# Side-chain swaps in a nanobody against an Hcy-binding domain protein

The target was a homocysteine (Hcy)-binding domain-containing protein from the plant bug family Miridae, possibly a single domain of a longer chain. Its site was a largely hydrophobic stretch of strands, flanked by loops and helices bearing charged residues.

Target sequence: MHVFNVFPDIIVAGAVGSINAWRADGSEYSGEFCSGISRKDYISKHRPRVQALVDGGIDFFAFETLPCSEEALALIDLLKEFPGVKGWISFFGRNTTEISNGEKFAEAAIKCWERGRDQLVAVGVNCLDPAWVTPLFLSLKAADPTVPFVAYPNSGEKYDTAAKKWTPCESQKSVADYLPEWLDMGIAYVGGCCRNSAKDLRDMKRALDAWKEGRN

Starting nanobody: QVQLVESGGGLVQPGGSLRLSCAASGFTLSGVAVAWFRQAPGKEREGVSWLNSIIDSTTYVDSVKDRFTISRHNANNTVYLQMNMLKPEDTAIYYCAAYVGIFISSGLLFVAYWGQGTQVTVSS

The predicted pose of the binder on its target:
């Protein structure tokens, strides 16, 4: 790996999820209740936590696992109240084309990028079956290839919106197995689930080394 | 397919100026960290300048500080290195790098896309 700490930066990130996650009922995955909440209401509900995190000195927001574009746009508008603080938007992907509430991912992502590009570093997906990342990324690239993409899918399980429960992922491949493909497609940010092992780290390093050899 | 292409190198007299360009295709530079490196004959590749878009910070190696300026123009997906008051010791192949952020556990790891390089020669 040719990445050196010649330019070390410590980045303090704040993760902010959907207000639907506060319900603890899976509605951030199903998209229930999104149609009943205005832009103004989303901003009002999010502002206290966002303000507290900024006051605490965060550099960066991960606005993640969002079920609809209206909530994402509200967070972008709220972020504008804090000039100099950057972030990204990531939606829950419920299949290979749609986010939680049935909107097309590409359309939601482009709306967010167009509204927030001064402070957003990427738009993408998280907490989904890793097999769905490539089709979602391709749909965005087809609509606007200039939007920087972020993905951090689950390992092992995904939320099945029809069954309203966690079920095994279709893919038996890990983030490390997909990593060379996503790098070739120009992904800007990529991660995996919170569970890490020595095997996970070895697999990621092996994938990165193989990808570098194929490029150089 | 991701590609970085450097241009703007050439032969220049001491005290002169050059502006290097790094144009990206298949990858958007606006949200990521970008750096310039250089490699002089018989030497190891060394970092020259770093631009971190997440926190809007720039860093320069001491030997080029106040002479070189890194900048990014998002509209054309290009990063520049303005090089002023050039010295013979600045002679090198200059490489552009753009970084993908990879987060593992609590750590952030970077992997770079590299360009092919552009020659800068400073001679009397």
């Amino acid at each position: 790996m040719h990445v050196f700490n010649v330019f070390p930066d410590i980045i303090v990130a704040g993760a902010v999820g959907s207000i639907n996650a506060w319900r603890a009922d899976g509605s951030e995955y199903s998209g229930e209740f999104c149609s009943g909440i205005s832009r103004k209401d989303y901003i009002s509900k999010h502002r206290p936590r966002v303000q507290a995190l900024v006051d605490g000195g965060i550099d960066f927001f991960a606005f993640e696992t969002l079920p609809c574009s209206e909530e994402a746009l509200a967070l972008i508008d709220l972020l504008k109240e804090f000039p100099g603080v950057k972030g990204w938007i990531s939606f829950f992907g419920r299949n290979t084309t749609e986010i939680s509430n049935g909107e097309k991912f590409a359309e939601a992502a482009i709306k967010c990028w167009e509204r927030g590009r001064d402070q957003l570093v990427a738009v993408g997906v998280n907490c989904l079956d890793p097999a769905w990342v490539t089709p979602l990324f391709l749909s965005l690239k087809a609509a606007d290839p200039t939007v920087p993409f972020v993905a951090y899918p689950n390992s092992g399980e995904k939320y099945d919106t029809a069954a309203k429960k966690w079920t095994p992922c279709e893919s038996q491949k890990s983030v490390a197995d997909y990593l060379p493909e996503w790098l070739d497609m120009g992904i800007a940010y990529v991660g995996g689930c919170c569970r890490n092992s020595a095997k996970d780290l070895r697999d990621m390093k092996r994938a990165l080394d193989a990808w570098k050899e194929g490029r150089n | 397919q991701v590609q970085l292409v450097e241009s703007g190198g050439g032969l220049v007299q001491p005290g002169g100026s050059l502006r290097l360009s790094c144009a990206a295709s298949g990858f958007t530079l606006s949200g990521v960290a970008v750096a310039w490196f250089r490699q002089a004959p018989g030497k190891e590749r060394e970092g020259v300048s770093w631009l971190n878009s997440i926190i809007d910070s720039t860093t320069y190696v001491d030997s080029v500080k106040d002479r070189f300026t890194i900048s990014r123009h998002n509209a054309n997906n290009t990063v520049y290195l303005q090089m002023n008051m050039l010295k013979p010791e600045d002679t090198a192949i200059y490489y552009c790098a753009a970084y993908v952020g990879i987060f593992i556990s609590s750590g952030l790891l970077f992997v770079a896309y590299w360009g092919q390089g552009t020659q800068v020669t400073v001679s009397s």

All structures and binding changes described here were computed, and none was measured. Numbering runs sequentially along each chain rather than by an antibody scheme. Each variant was compared with its parent, the best design up to that point.

## S30->R + I55->L + L108->I

When these swaps were introduced into the starting design, predicted binding was essentially unchanged. In CDR1, R30 reached the target's W113 and formed a salt bridge with its D118, but lay near the like-charged R117. L55 added packing on target I11 and D59, while position 108 remained out of steady contact. The binder's D56 lost its salt bridge to target K86, so gains and losses may have cancelled. The parent was kept.

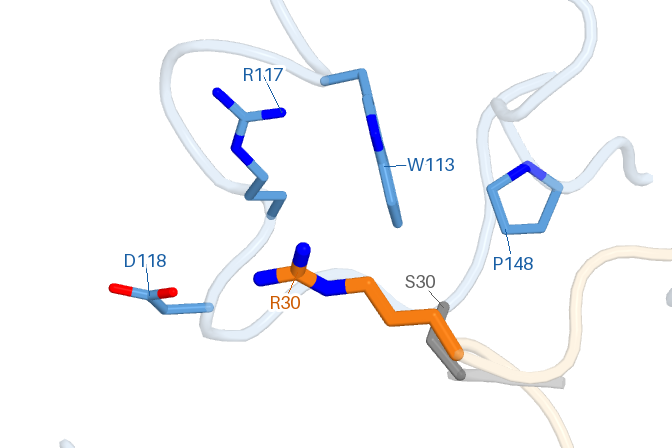
S30->R beside target W113, R117, D118 and P148, with the old side chain gray, the new one orange and target residues blue. Only one of the repeated predictions is pictured each time, with dashes for its possible hydrogen bonds; the text goes by what most predictions agree on, which may be fewer bonds.

## T28->L + I102->F

Compared with the parent, this pair produced much looser predicted binding. The variant could not be placed reliably, leaving the cause uncertain. In the parent, T28 had hydrogen-bonded to the backbone of target T146, which a leucine side chain cannot do, and I102 in CDR3 had rested on target V190 and L208.

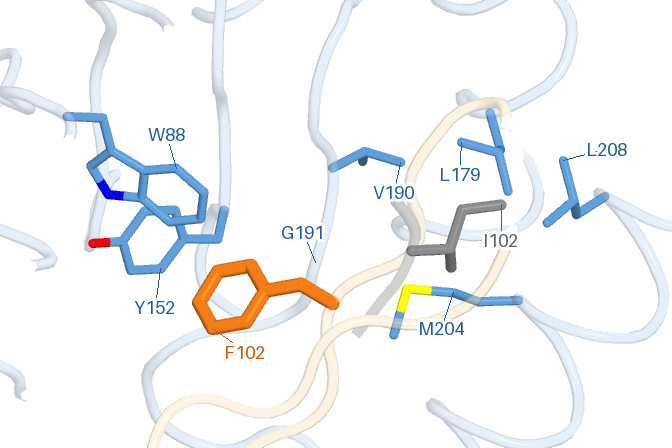
I102->F among target W88, Y152, V190, M204 and L208.

## Y99->L + V100->I + V111->S

These CDR3 swaps made the binder stick less tightly in the prediction. L99 found the target's V3 and F7, and I100 traded target I187 for W211. V111 had lain against L208, W211 and K212 on a target helix, whereas the small, polar serine kept only L208. Losing that nonpolar cover may have outweighed the gains.

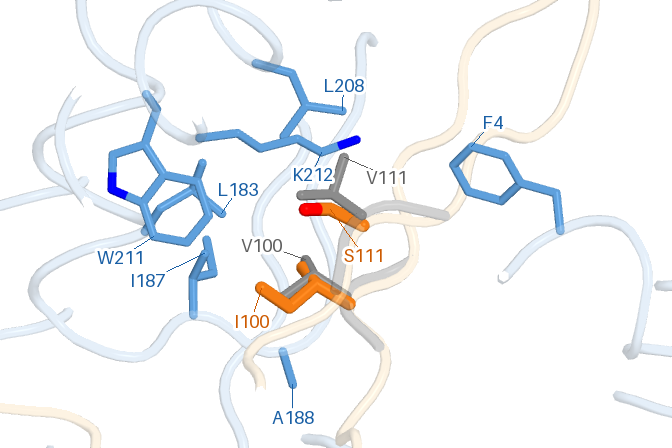
V100->I and V111->S near target L183, I187, L208, W211 and K212.

## Y99->W + I102->Y + F110->Y

Here the swaps sharply lowered predicted binding. No dependable arrangement of the complex emerged. The parent's Y99 had only grazed target A188 and its F110 had no steady partner, so the old contacts offered little explanation.

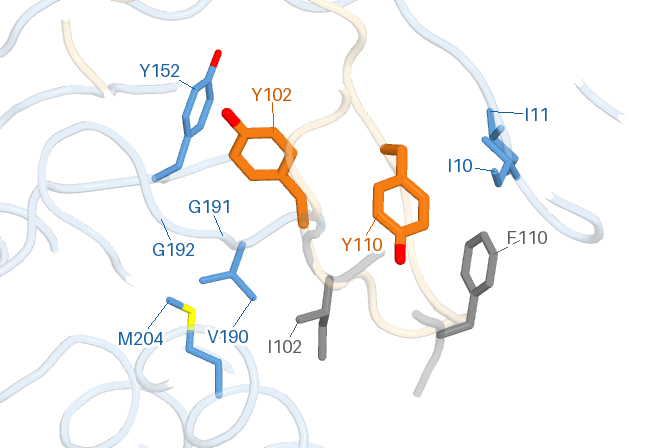
I102->Y and F110->Y with target I10, I11, Y152, V190 and M204.

## F103->W + L108->G + Y113->N

This variant was predicted to bind more loosely. The binder's F103 had nestled among target W88, Y152, Y189, V190 and G191. Tryptophan retained the backbone bond to V190 but packed only on G191, suggesting a poor fit for the larger ring. N113 gave up tyrosine's hydrogen bond to target L183 and its packing on W211, while G108 had no lasting contact.

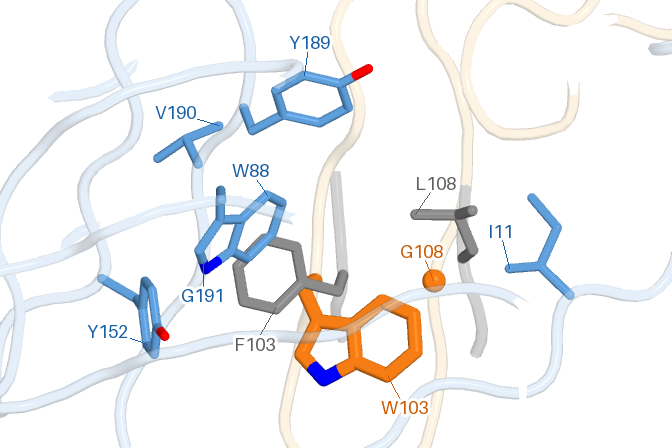
F103->W and L108->G near target I11, W88, Y152, Y189 and V190.

## S53->P + I54->L + G107->L

With these swaps, the nanobody was expected to bind better, and the variant became the parent. In CDR2, L54 kept the hydrophobic patch of target I11, F60 and Y189 and extended to V121. Proline gave up a backbone hydrogen bond to target K86, and L107 had no steady partner. Fuller packing or a stiffer CDR2 may have helped, but the contributions could not be separated.

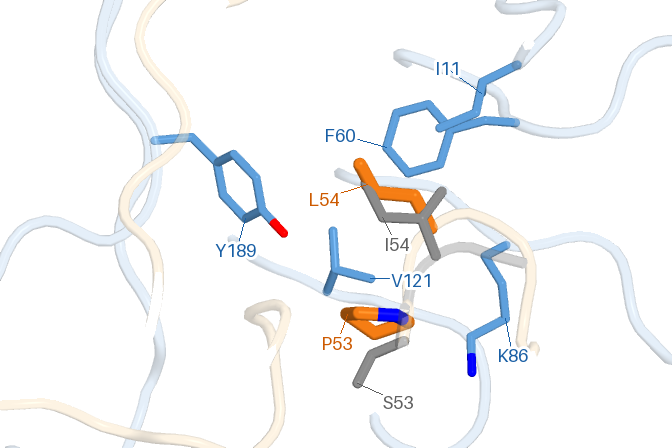
I54->L and S53->P beside target I11, F60, K86, V121 and Y189.

## P53->V + L54->Q + I104->W

When this set entered the new parent, predicted binding was greatly weakened. Polar Q54 withdrew from the hydrophobic patch, and V53 only brushed the target. W104 spread from target L201 onto neighbours including N196, D200 and M204, but the binder shifted and its T28 lost the bond to target T146. A broader footprint at one position did not rescue the variant.

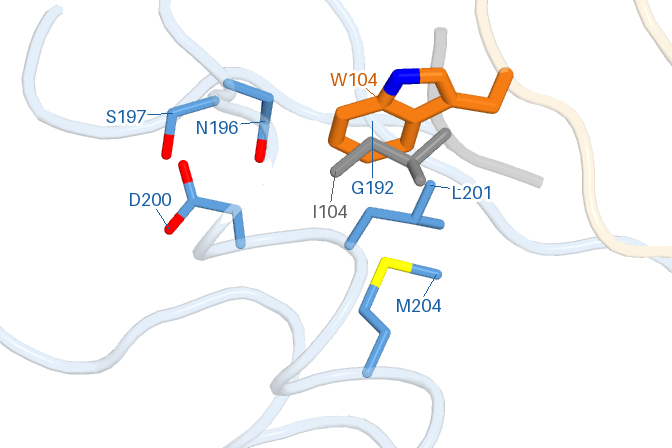
I104->W against target G192, N196, S197, D200, L201 and M204.

## Y99->T + F103->Q + F110->L

Relative to the parent, these swaps gave far looser predicted binding, with no trustworthy placement. They removed aromatic rings that had packed on the target: Y99 on V6, F103 on W88 and Y152, and F110 on F7. That loss was a plausible but unconfirmed cause.

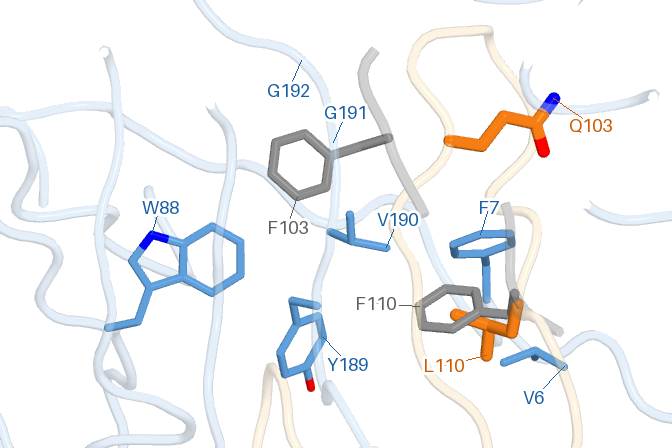
F103->Q and F110->L near target V6, F7, W88 and Y189, with the variant laid onto the parent's pose.

## I102->Y + L109->Y

This pair made the binder stick more tightly in the prediction, and both swaps were carried forward. Where I102 had touched only target L208, tyrosine lay along M204, K205 and L208 and hydrogen-bonded to the backbone of L201. A ring with a polar tip appeared to suit this helix, although the binder also shifted and Y109, without steady contact, may have acted indirectly. The earlier loss with I102->Y had involved different accompanying swaps and a different parent.

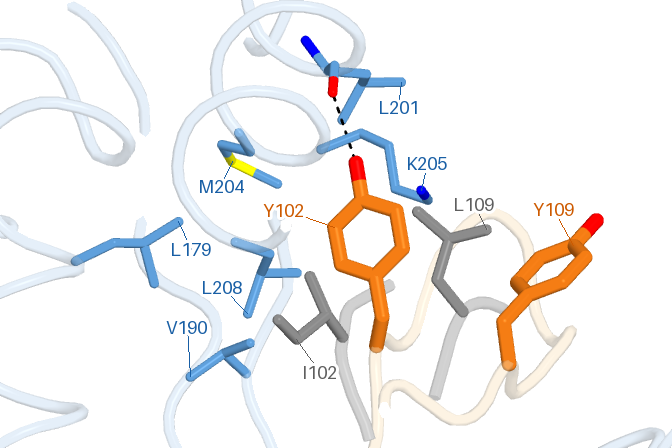
I102->Y and L109->Y, with target V190, L201, M204, K205 and L208.

## G31->S + Y99->K + Y113->W

Here predicted binding fell steeply. S31 added a hydrogen bond to target V121, K99 barely reached the target, and W113 of the binder still packed on target W211. However, the binder moved, and its framework residue V2 lost contact with target D184, W211 and R215. The displacement may have cost more than the new bond returned.

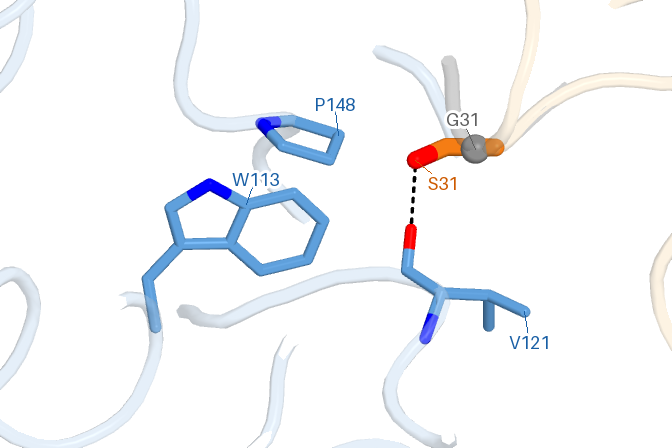
G31->S near target W113, V121 and P148.

## G101->L + Y113->L

This variant was predicted to bind far more loosely. L101 preserved the backbone bonds to target A188 and V190 and added packing on Y189, but the adjacent Y102 slipped off target K205 and L208. A side chain in place of glycine may have disturbed the loop. L113 also lost the contact with target W211.

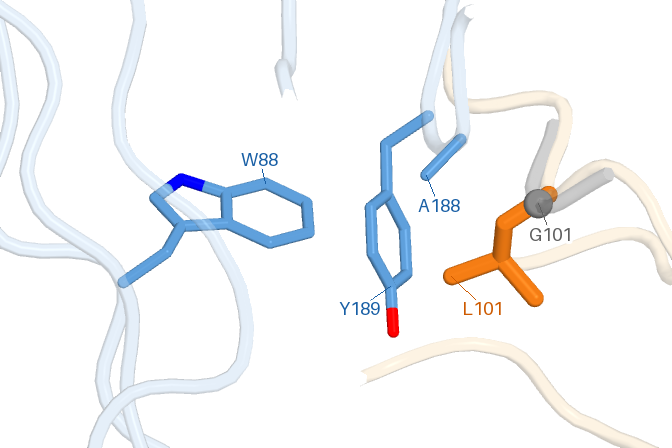
G101->L beside target W88, A188 and Y189.

## S30->R + A33->I + L108->I

With these swaps, predicted binding was better, and the variant became the parent. R30 again paired with target D118 and packed on W113 and R117. I33 reached target F7, which alanine had not. Position 108 had by now settled against the target's I11 strand, and isoleucine kept the backbone bond and packing on I11, F60 and W88 while losing Y189. Since the other swaps had appeared in a neutral variant, I33 was a plausible contributor, though the parent differed too.

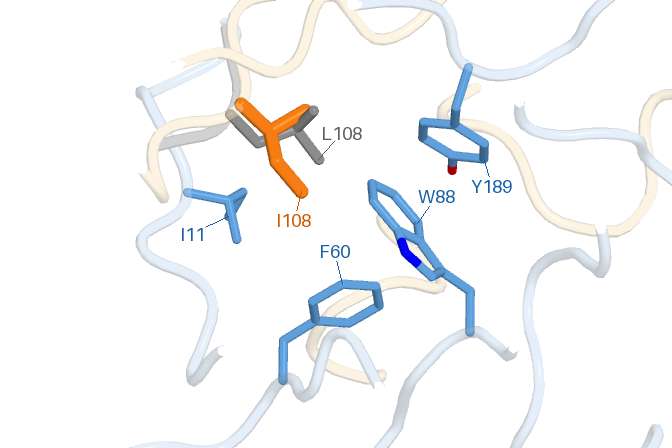
L108->I among target I11, F60, W88 and Y189.

## G31->V + S106->Y + I108->W

When these larger residues were introduced, predicted binding was severely weakened. V31 gained packing on target V121 and P148, but neighbouring R30 lost its salt bridge. Y106 dropped the backbone bond to target A13, and W108 the one to I11. Added bulk seemed to pull CDR3 away from that strand.

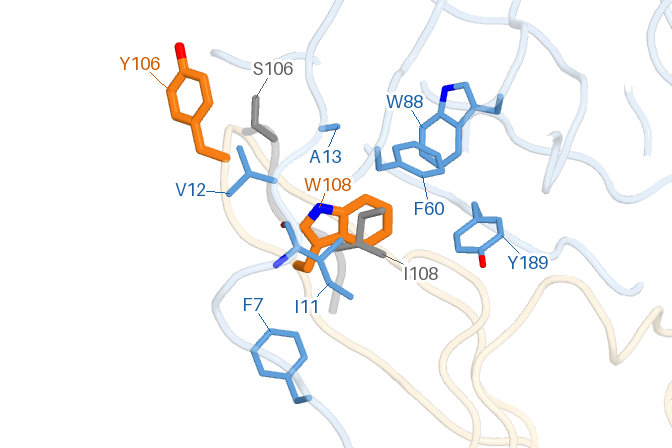
I108->W and S106->Y near target I11, V12, A13, F60 and W88.

## F27->I + L54->Y + Y109->S

Against the parent, this set produced much looser computed binding. I27 only skimmed target G186, where phenylalanine had covered G186 and A188. Y54 hydrogen-bonded to target Y189 but left I11, and S109 lost the packing that Y109 had acquired on target I10. Thinner hydrophobic cover around those isoleucines was a possible cause.

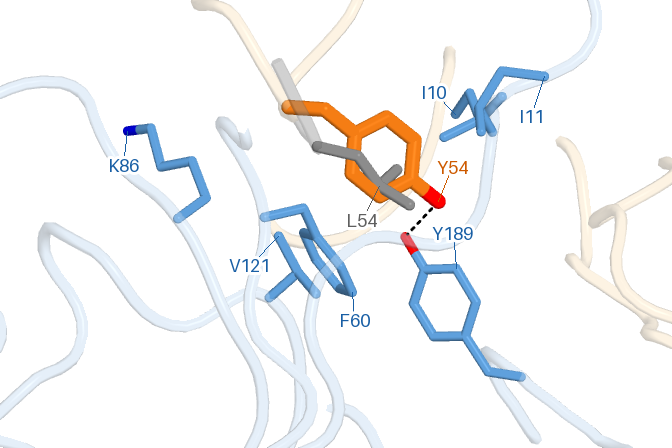
L54->Y with target I11, F60, K86, V121 and Y189.

## R30->S + P53->A + F110->A

These smaller residues made the binder stick less tightly in the prediction. S30 forfeited the salt bridge to target D118 and firm contact with W113. A110 touched target F7 instead of P8 and I11, while A53, like proline, made only glancing contact. Lost packing at positions 30 and 110 probably contributed.

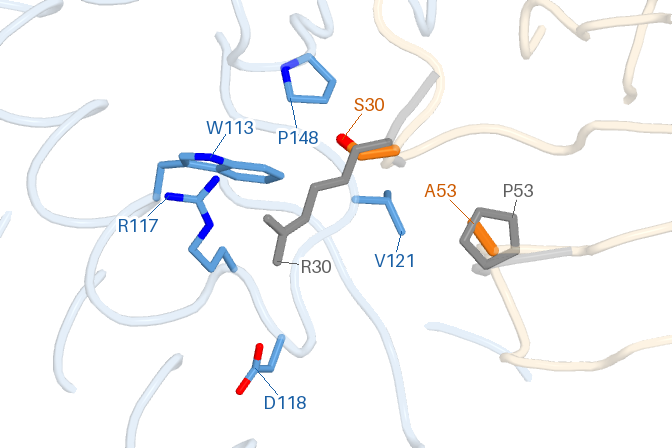
R30->S and P53->A near target W113, R117, D118, V121 and P148.

## F27->I + R30->I + S106->D

Here predicted binding held about steady, and the parent was kept. I30 packed on target W113 and P148, losing both the salt bridge and the nearby like charge, which suggested that the bridge was dispensable. I27 retained target G186, D106 lost the bond to target A13, and the binder's N52 gained one to target D9. F27->I was therefore tolerated in this company.

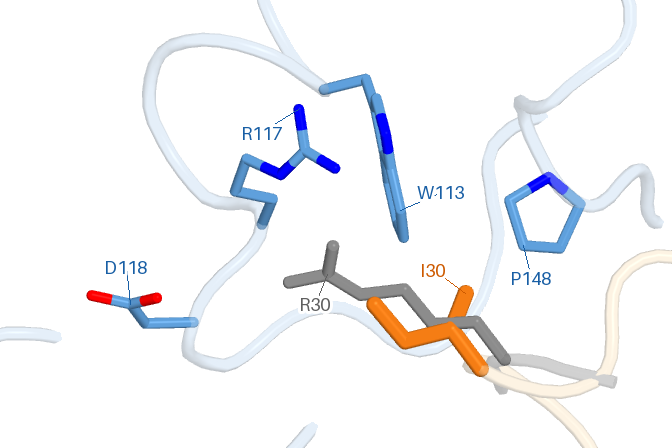
R30->I beside target W113, R117, D118 and P148.

## What the target favored

The best design carried S30->R + A33->I + S53->P + I54->L + I102->Y + G107->L + L108->I + L109->Y. It was predicted to bind far better than the start, with a confidently modelled interface.

Final nanobody: QVQLVESGGGLVQPGGSLRLSCAASGFTLRGVIVAWFRQAPGKEREGVSWLNPLIDSTTYVDSVKDRFTISRHNANNTVYLQMNMLKPEDTAIYYCAAYVGYFISSLIYFVAYWGQGTQVTVSS

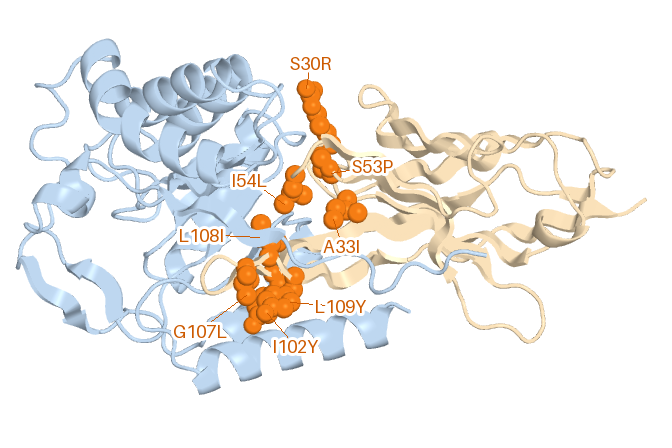
The whole final complex, with the target pale blue, the binder pale orange and side chains that differ from the start as orange spheres.

The predictions favored a CDR3 that paired its backbone with the target's strands, through G101 and F103 at target A188 and V190, and through I108 at target I11. Around this core they favored phenylalanine at 103 against target W88 and Y152, tyrosine at 102 along the M204–L208 helical face, and V111 and Y113 beside target W211. Aliphatic side chains at 33, 54 and 108 suited the patch formed by target F7, I11 and F60, with binder Y99, L107, Y109 and F110 covering the adjoining loop and strand. Position 30 accepted arginine or isoleucine against target W113.

The predictions disfavored side chains at G31 or G101, glutamine or tyrosine at 54, tryptophan at 103, 104 or 108, and the tested replacements of Y99, F110 and Y113. Because swaps always came in groups, these preferences remained inferences. Extra contacts were generally unrewarded when they came at the expense of established packing or backbone bonds.